Side-chain swaps in a nanobody against HypA

The target was the hydrogenase maturation factor HypA from Alteromonadaceae: MHEISLCYSLLDTVAVHQRANMNKSVSLVHVKVGPLSGVEPDLLHHAFLACRTHTIGDQATLRIDTSAIKIRCKLCGEFSRVSVNSILCASCGAWQTDLIEGDEFILQRIEFIAPDNFTESKERKHVR

The starting nanobody was: EVQLVESGGGVVQPGGSLRLSCAASGSIGRILRMAWYRQAPGKQRELVALILGSGTTNSADSVKGRFTISRVNAKDTVYLQMNSLRPEDTALYYCYMVTRESGSFDQYWGQGTLVTVSS

Structure prediction before any mutation:
Amino acid sequence: MHEISLCYSLLDTVAVHQRANMNKSVSLVHVKVGPLSGVEPDLLHHAFLACRTHTIGDQATLRIDTSAIKIRCKLCGEFSRVSVNSILCASCGAWQTDLIEGDEFILQRIEFIAPDNFTESKERKHVR
Amino acid sequence: EVQLVESGGGVVQPGGSLRLSCAASGSIGRILRMAWYRQAPGKQRELVALILGSGTTNSADSVKGRFTISRVNAKDTVYLQMNSLRPEDTALYYCYMVTRESGSFDQYWGQGTLVTVSS
């Protein structure tokens, strides 16, 4: 349910770019998903396969890259790359941190099937 | 200030079961991660189980297969079902939530609920 709703929102954004690119067929939708985004990659992929048929076509594929979790410690100021299992400063162990990266869901790029005379549109967007 | 309130702790025999719950006293924003931690006497606080906003869960090896973390949809409530309890599970259990609201990244700890497993 959540991933289906997110998928339709994503495809609405893709459709805007498709119209701006002469309604060319979409070959790839590339997204970046943070581990804390609330999005489960496998479920999003399944939702995409279901949603693409009635929107951008079955030729379109989805690539999902998972971002890191990056924090900054409020006590010592150090940056740390951490996992969902331990959101603590790697330097001093403090839990008082700011999240710099890890809760995003971003449309990174769209590729189109374009044999000639057409410029591929690239645009970074947050989908929510 | 928003508080996390744990409940469900108590004294139980080895092999018994308990269900812990944790709820926020007010609005805390979008919950990115909910977790249970525990601290036994003389030991450091350790992760027991977590659940992400996506519904993905993970548990410490020492409780895997015995403890299950869950949440109720549309609520800021997290549960820990503890089965096949052992004396080494005796600890103060803390709820922990990580949230995001309007660019703010916040962390909340509960005060803890005591679980005692004694023969």

The site comprised a target loop around L36 and E40, a second around V84 to I87, and a stretch from W95 to D103 that is partly strand. Numbering is sequential along each chain rather than following an antibody scheme. Every structure and binding verdict here came from computation, not experiment. Each design was compared with its parent, the best sequence up to then, and swaps always refer to nanobody residues.

The first design combined R30I in CDR1 with S54V in CDR2. R30 had formed a salt bridge with target D103 and a hydrogen bond to the S37 backbone, while S54 lay against target G38 and E40. Predicted affinity fell sharply, and no reliable pose emerged. Greasy side chains may have suited these polar surroundings poorly.

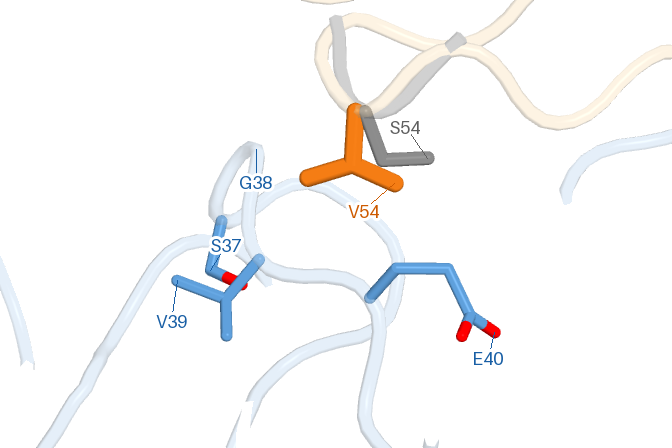
S54V, laid onto the parent's pose near target G38 and E40, with the old side chain gray, the new one orange and target residues blue. In every panel, a dashed line is a polar contact in that particular model; only those that persist from model to model count as bonds in the text.

G53N in CDR2 came with Y96F at the base of CDR3. The old residues only grazed target G38 and W95, respectively. This design scored far below the parent, with no dependable binding mode. Such faint contacts did not explain the loss, though glycine can allow turns that other residues strain.

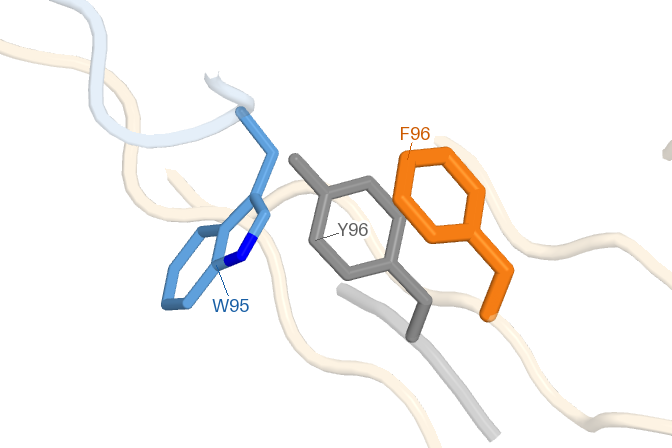
Y96F beside target W95.

R30N and G53N replaced the arginine that reached target S37 and D103 and the glycine near target G38. Predicted affinity fell steeply, and the complex could not be placed with confidence. Asparagine is polar but short and uncharged, so it could not have kept the salt bridge; either swap might have been responsible.

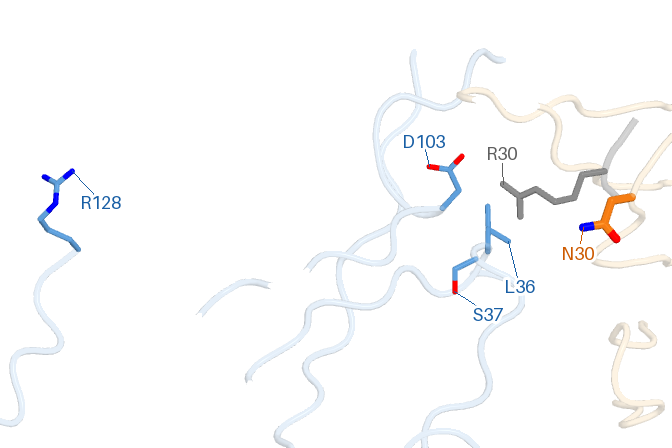
R30N with target L36, S37 and D103.

S54A and Y96F each removed a hydroxyl, one beside target G38 and E40, the other at the fringe of target W95. The result scored well below the parent and lacked a trustworthy pose. That such small changes mattered suggested a fragile starting interface.

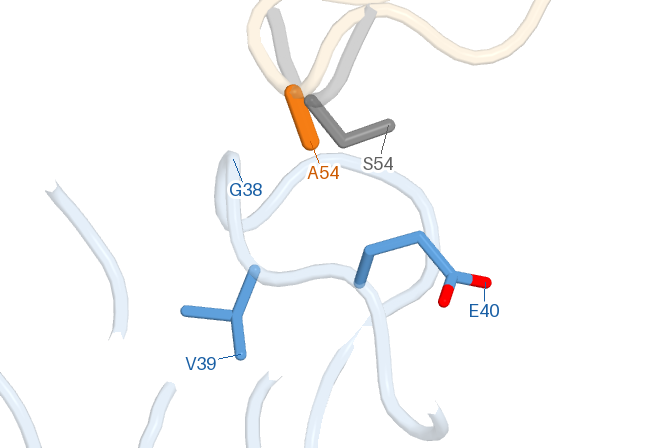
S54A, laid onto the parent's pose near target G38, V39 and E40.

S54R was paired with R100K in CDR3. The serine sat by target G38 and E40, and R100 touched target L99 and formed a salt bridge with D103. Predicted affinity fell a long way, leaving the pose uncertain. Although both new residues were positive and near acids, arginine may have been too bulky at 54.

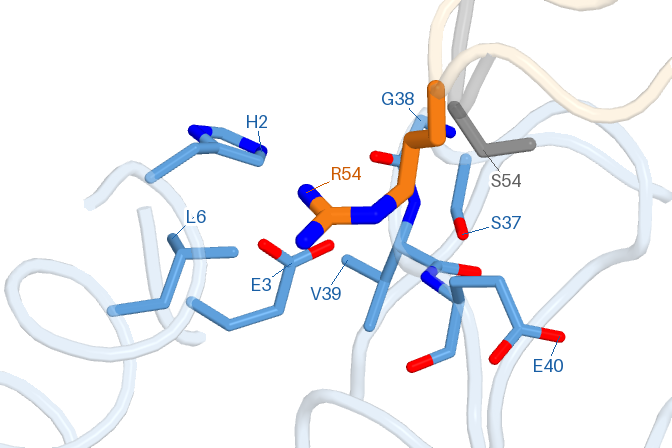
S54R, laid onto the parent's pose near target E3, G38 and E40.

F105Y and Q107S both altered CDR3. F105 had covered target T97, D98 and L99, while Q107 rested on target W95 and hydrogen-bonded to the T97 backbone. The design scored far below the parent, without a credible pose. Serine may have been too short to stand in for glutamine, but the swaps were not separated.

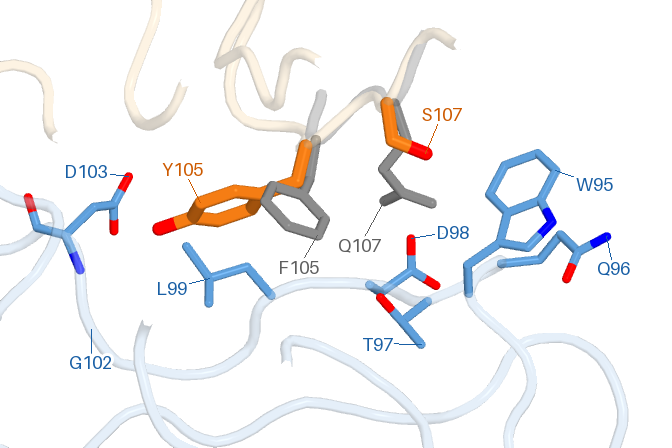
F105Y and Q107S, laid onto the parent's pose along target W95 to L99.

L32E in CDR1 and T56F in CDR2 changed a leucine lying against target L36 and a threonine that brushed target E40. There was a large fall in predicted affinity, and no convincing complex. A glutamate near target D103 could plausibly have been repelled.

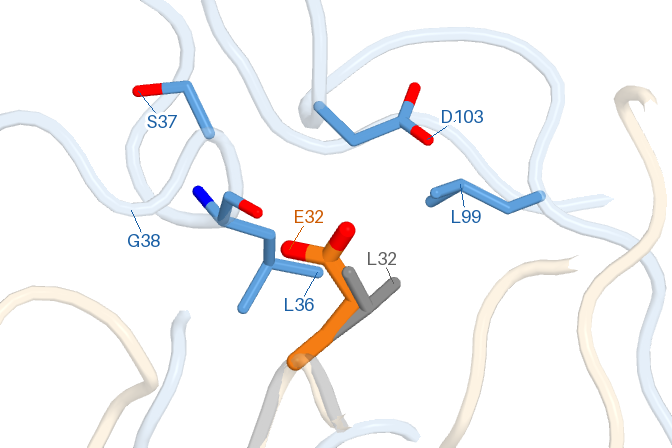
L32E, laid onto the parent's pose near target L36 and D103.

S54P and Y96R revisited the positions next to target G38 and E40 and just within reach of target W95. This pair scored far below the parent and gave no firm pose. Proline restricts a loop, and arginine puts a charge where a ring had been, so either might have unsettled the nanobody.

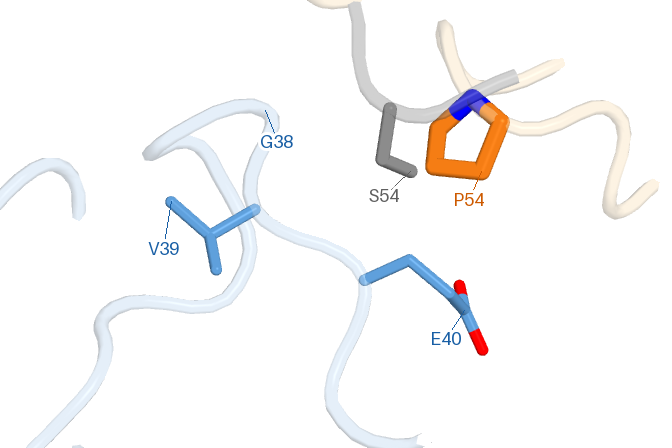
S54P beside target G38, V39 and E40.

R33G in CDR1 accompanied Y96V. R33 had hydrogen-bonded to the backbone of target V84 and N85 and leaned on I87, whereas Y96 skimmed target W95. Predicted affinity fell heavily, with the binding mode unresolved. Glycine probably left a gap where a side chain had met the target.

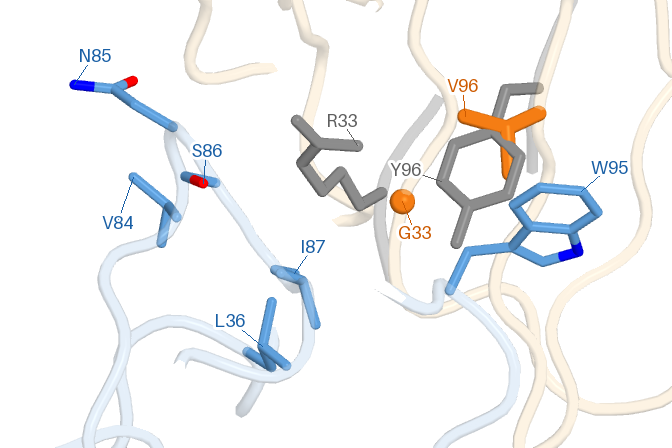
R33G and Y96V with target V84, N85, I87 and W95.

R33F was combined with V98I in CDR3. The arginine had engaged target V84, N85 and I87, and the valine had no steady contact. Predicted affinity rose, and this design became the parent. The pose shifted: F33 met target L36, V84 and I87, and I98 reached target L36 and L99. Framework Y37 gained a hydrogen bond to the target I87 backbone and contact with L88, and framework R45 settled against target W95. R30 lost its bonds to the target, and R100 left target L99. Fuller coverage of a hydrophobic patch likely outweighed those losses, though neither swap could be credited alone.

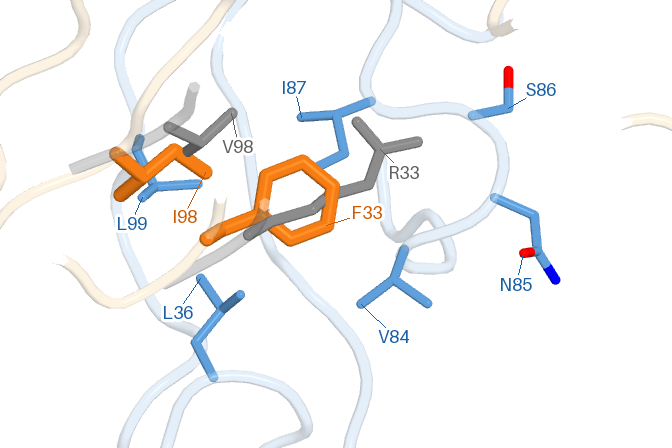
R33F and V98I with target L36, V84, I87 and L99.

On this parent came R100L and F105Y. R100 had held a salt bridge to target D103, and F105 now lay across target L99, I100, E101 and D103. The design scored below the parent. Y105 hydrogen-bonded to target D103 and the G102 and D103 backbone, but L100 scarcely reached D103. Nanobody I98 also lost target L36, and Q107 lost target L99. The new bonds apparently did not repay the lost charge pair and packing.

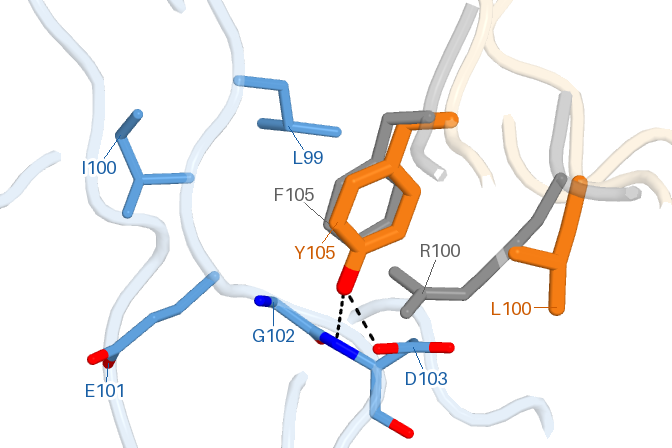
R100L and F105Y along target L99 to D103.

L50I in CDR2 went with Y96V. L50 had nestled against target V84 and N85, and Y96 was now marginally touching target I87. Predicted affinity fell drastically, and no pose was reliable. Both new side chains branch close to the backbone and may have fitted badly, but no contacts were available to confirm this.

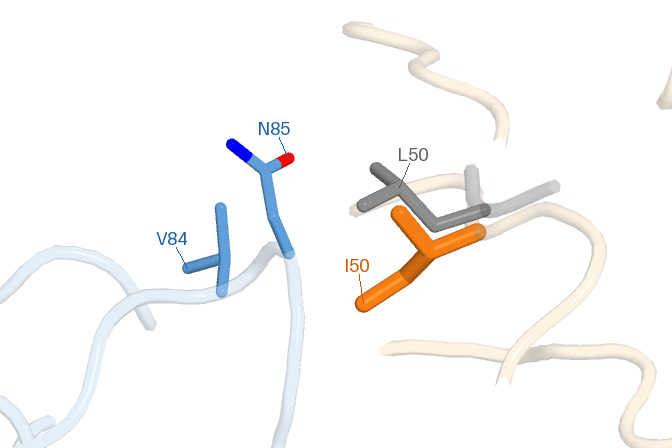
L50I beside target V84 and N85.

F105Y was next joined by Q107L. F105 had spanned target L99 to D103, while Q107 hydrogen-bonded to target T97 and touched L99. Predicted affinity was essentially unchanged, and the parent stayed. Y105 hydrogen-bonded to target D103, and L107 traded its polar bonds for contact with target D98 and L99. Nanobody L32 gained target D103 as I98 lost target L36, so gains and losses seemed to cancel.

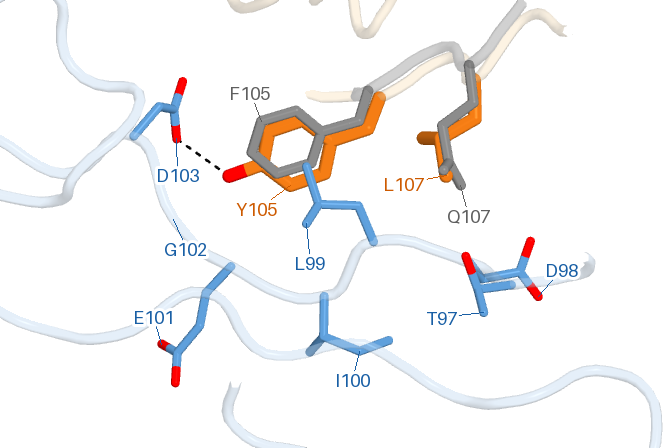
F105Y and Q107L along target T97 to D103.

L32K and F33L changed neighbors in CDR1. Both old residues had touched target L36, and F33 also reached V84 and I87. This design scored above the parent and replaced it. K32 kept target L36 and added a salt bridge to D103; L33 retained only L36, and nanobody L52 lost target V84. Lysine offers a greasy stem and a positive tip, which likely suited a leucine beside an acid. The earlier result with glutamate fitted this reading, although neither swap at 32 was tested alone.

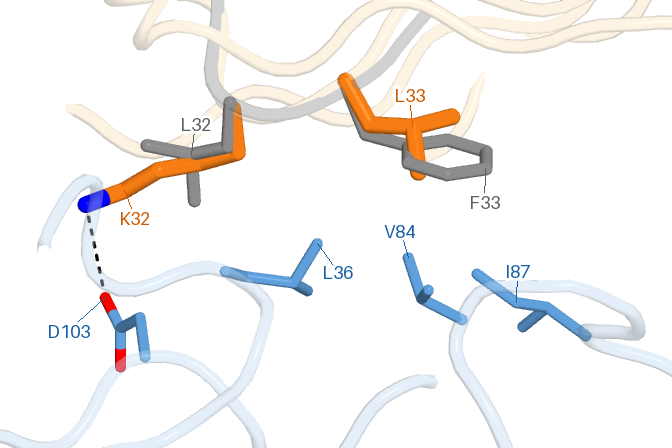
L32K and F33L with target L36, V84, I87 and D103.

F105Y then appeared with D106H, also in CDR3. F105 had rested on target L99, I100, E101 and D103, and D106 had no lasting contact. Predicted affinity fell. Y105 kept those neighbors and added hydrogen bonds to target G102 and D103, while H106 stayed clear of the target. The contacts did not account for the decline.

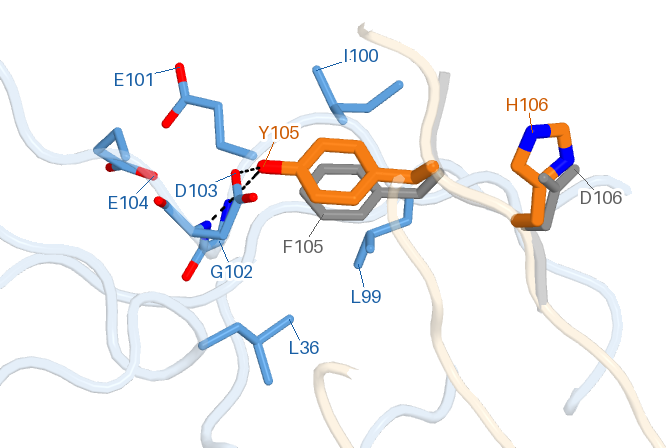
F105Y and D106H near target L99 to E104.

L50G and S54D both lay in CDR2. L50 had covered target V84 and N85, and S54 touched target G38 and hydrogen-bonded to E40. The design scored far below the parent. The pose moved, leaving G50 faintly touching target H46 and D54 against target M1. K32 lost its packing against target D103, L33 left target L36, and T56 lost a hydrogen bond to target E40. A cavity at 50 and an acid facing E40 were both plausible causes.

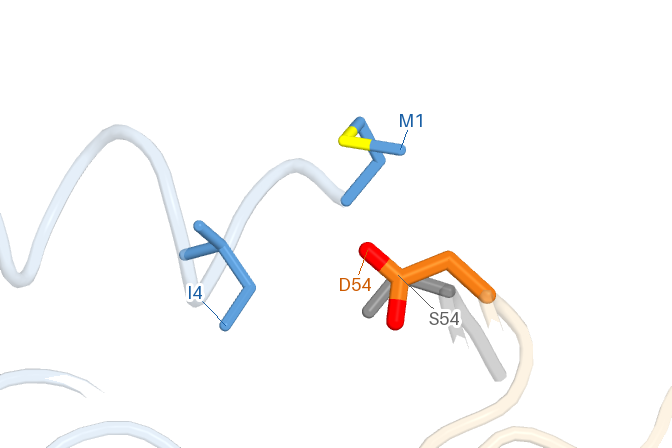
S54D near target M1 and I4, with the old binder laid onto the new pose.

R100K and F105N replaced the arginine paired with target D103 and the ring over target L99 to D103. Predicted affinity fell. K100 kept the salt bridge, and N105 touched target L99 and hydrogen-bonded to D103 but no longer covered I100 or E101. K32 lost target D103, although L33 and L52 regained target V84. Reduced coverage and the broken K32 salt bridge probably cost more than was gained.

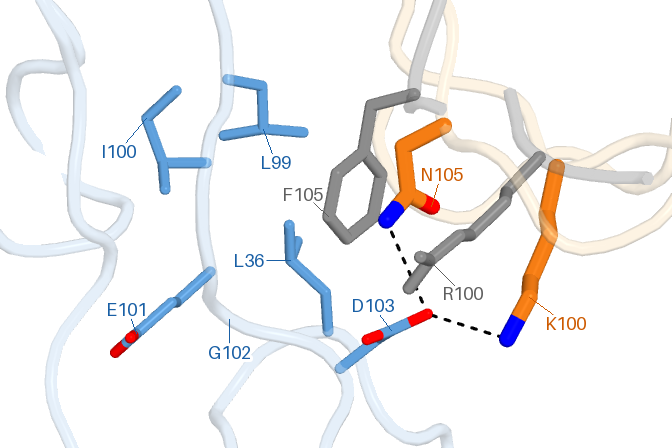
R100K and F105N along target L99 to D103.

The best design carried L32K, R33L and V98I. It scored far above the starting nanobody and had a confidently predicted interface: EVQLVESGGGVVQPGGSLRLSCAASGSIGRIKLMAWYRQAPGKQRELVALILGSGTTNSADSVKGRFTISRVNAKDTVYLQMNSLRPEDTALYYCYMITRESGSFDQYWGQGTLVTVSS

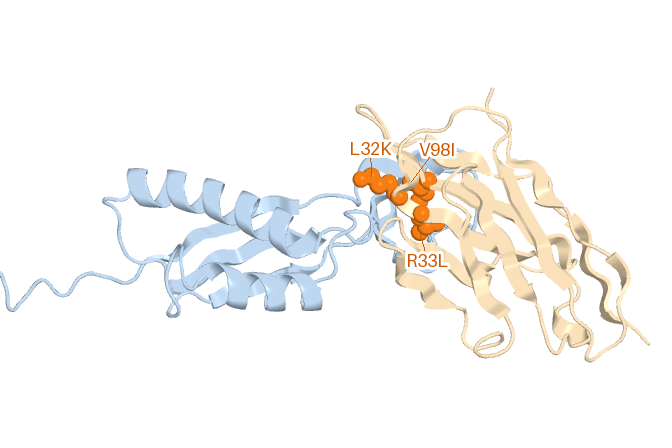
The whole final complex, with the target pale blue, the nanobody pale orange and side chains that differ from the start as orange spheres.

The predictions favored hydrophobic side chains at nanobody positions 33 and 98 against target L36, with I98 also reaching L99, and positive K32 and R100 around target D103. They favored an aromatic ring at 105 over target L99 to D103, where tyrosine's extra hydrogen bonds never came with a net gain. L50 covered target V84 and N85, while small polar S54 and T56 bonded to target E40, N58 to target N85, and Q107 to target T97. The framework contributed too, with Y37 at target I87 and L88, L47 at N85, and R45 and W109 at W95.

The changes to avoid were acids facing target D103 or E40, glycine at 33 or 50, and loss of the charge at 100 or the ring at 105. Every design that altered G53, S54 or Y96 also scored far below its parent. Because swaps always came in pairs, these cautions applied most firmly to the combinations tried.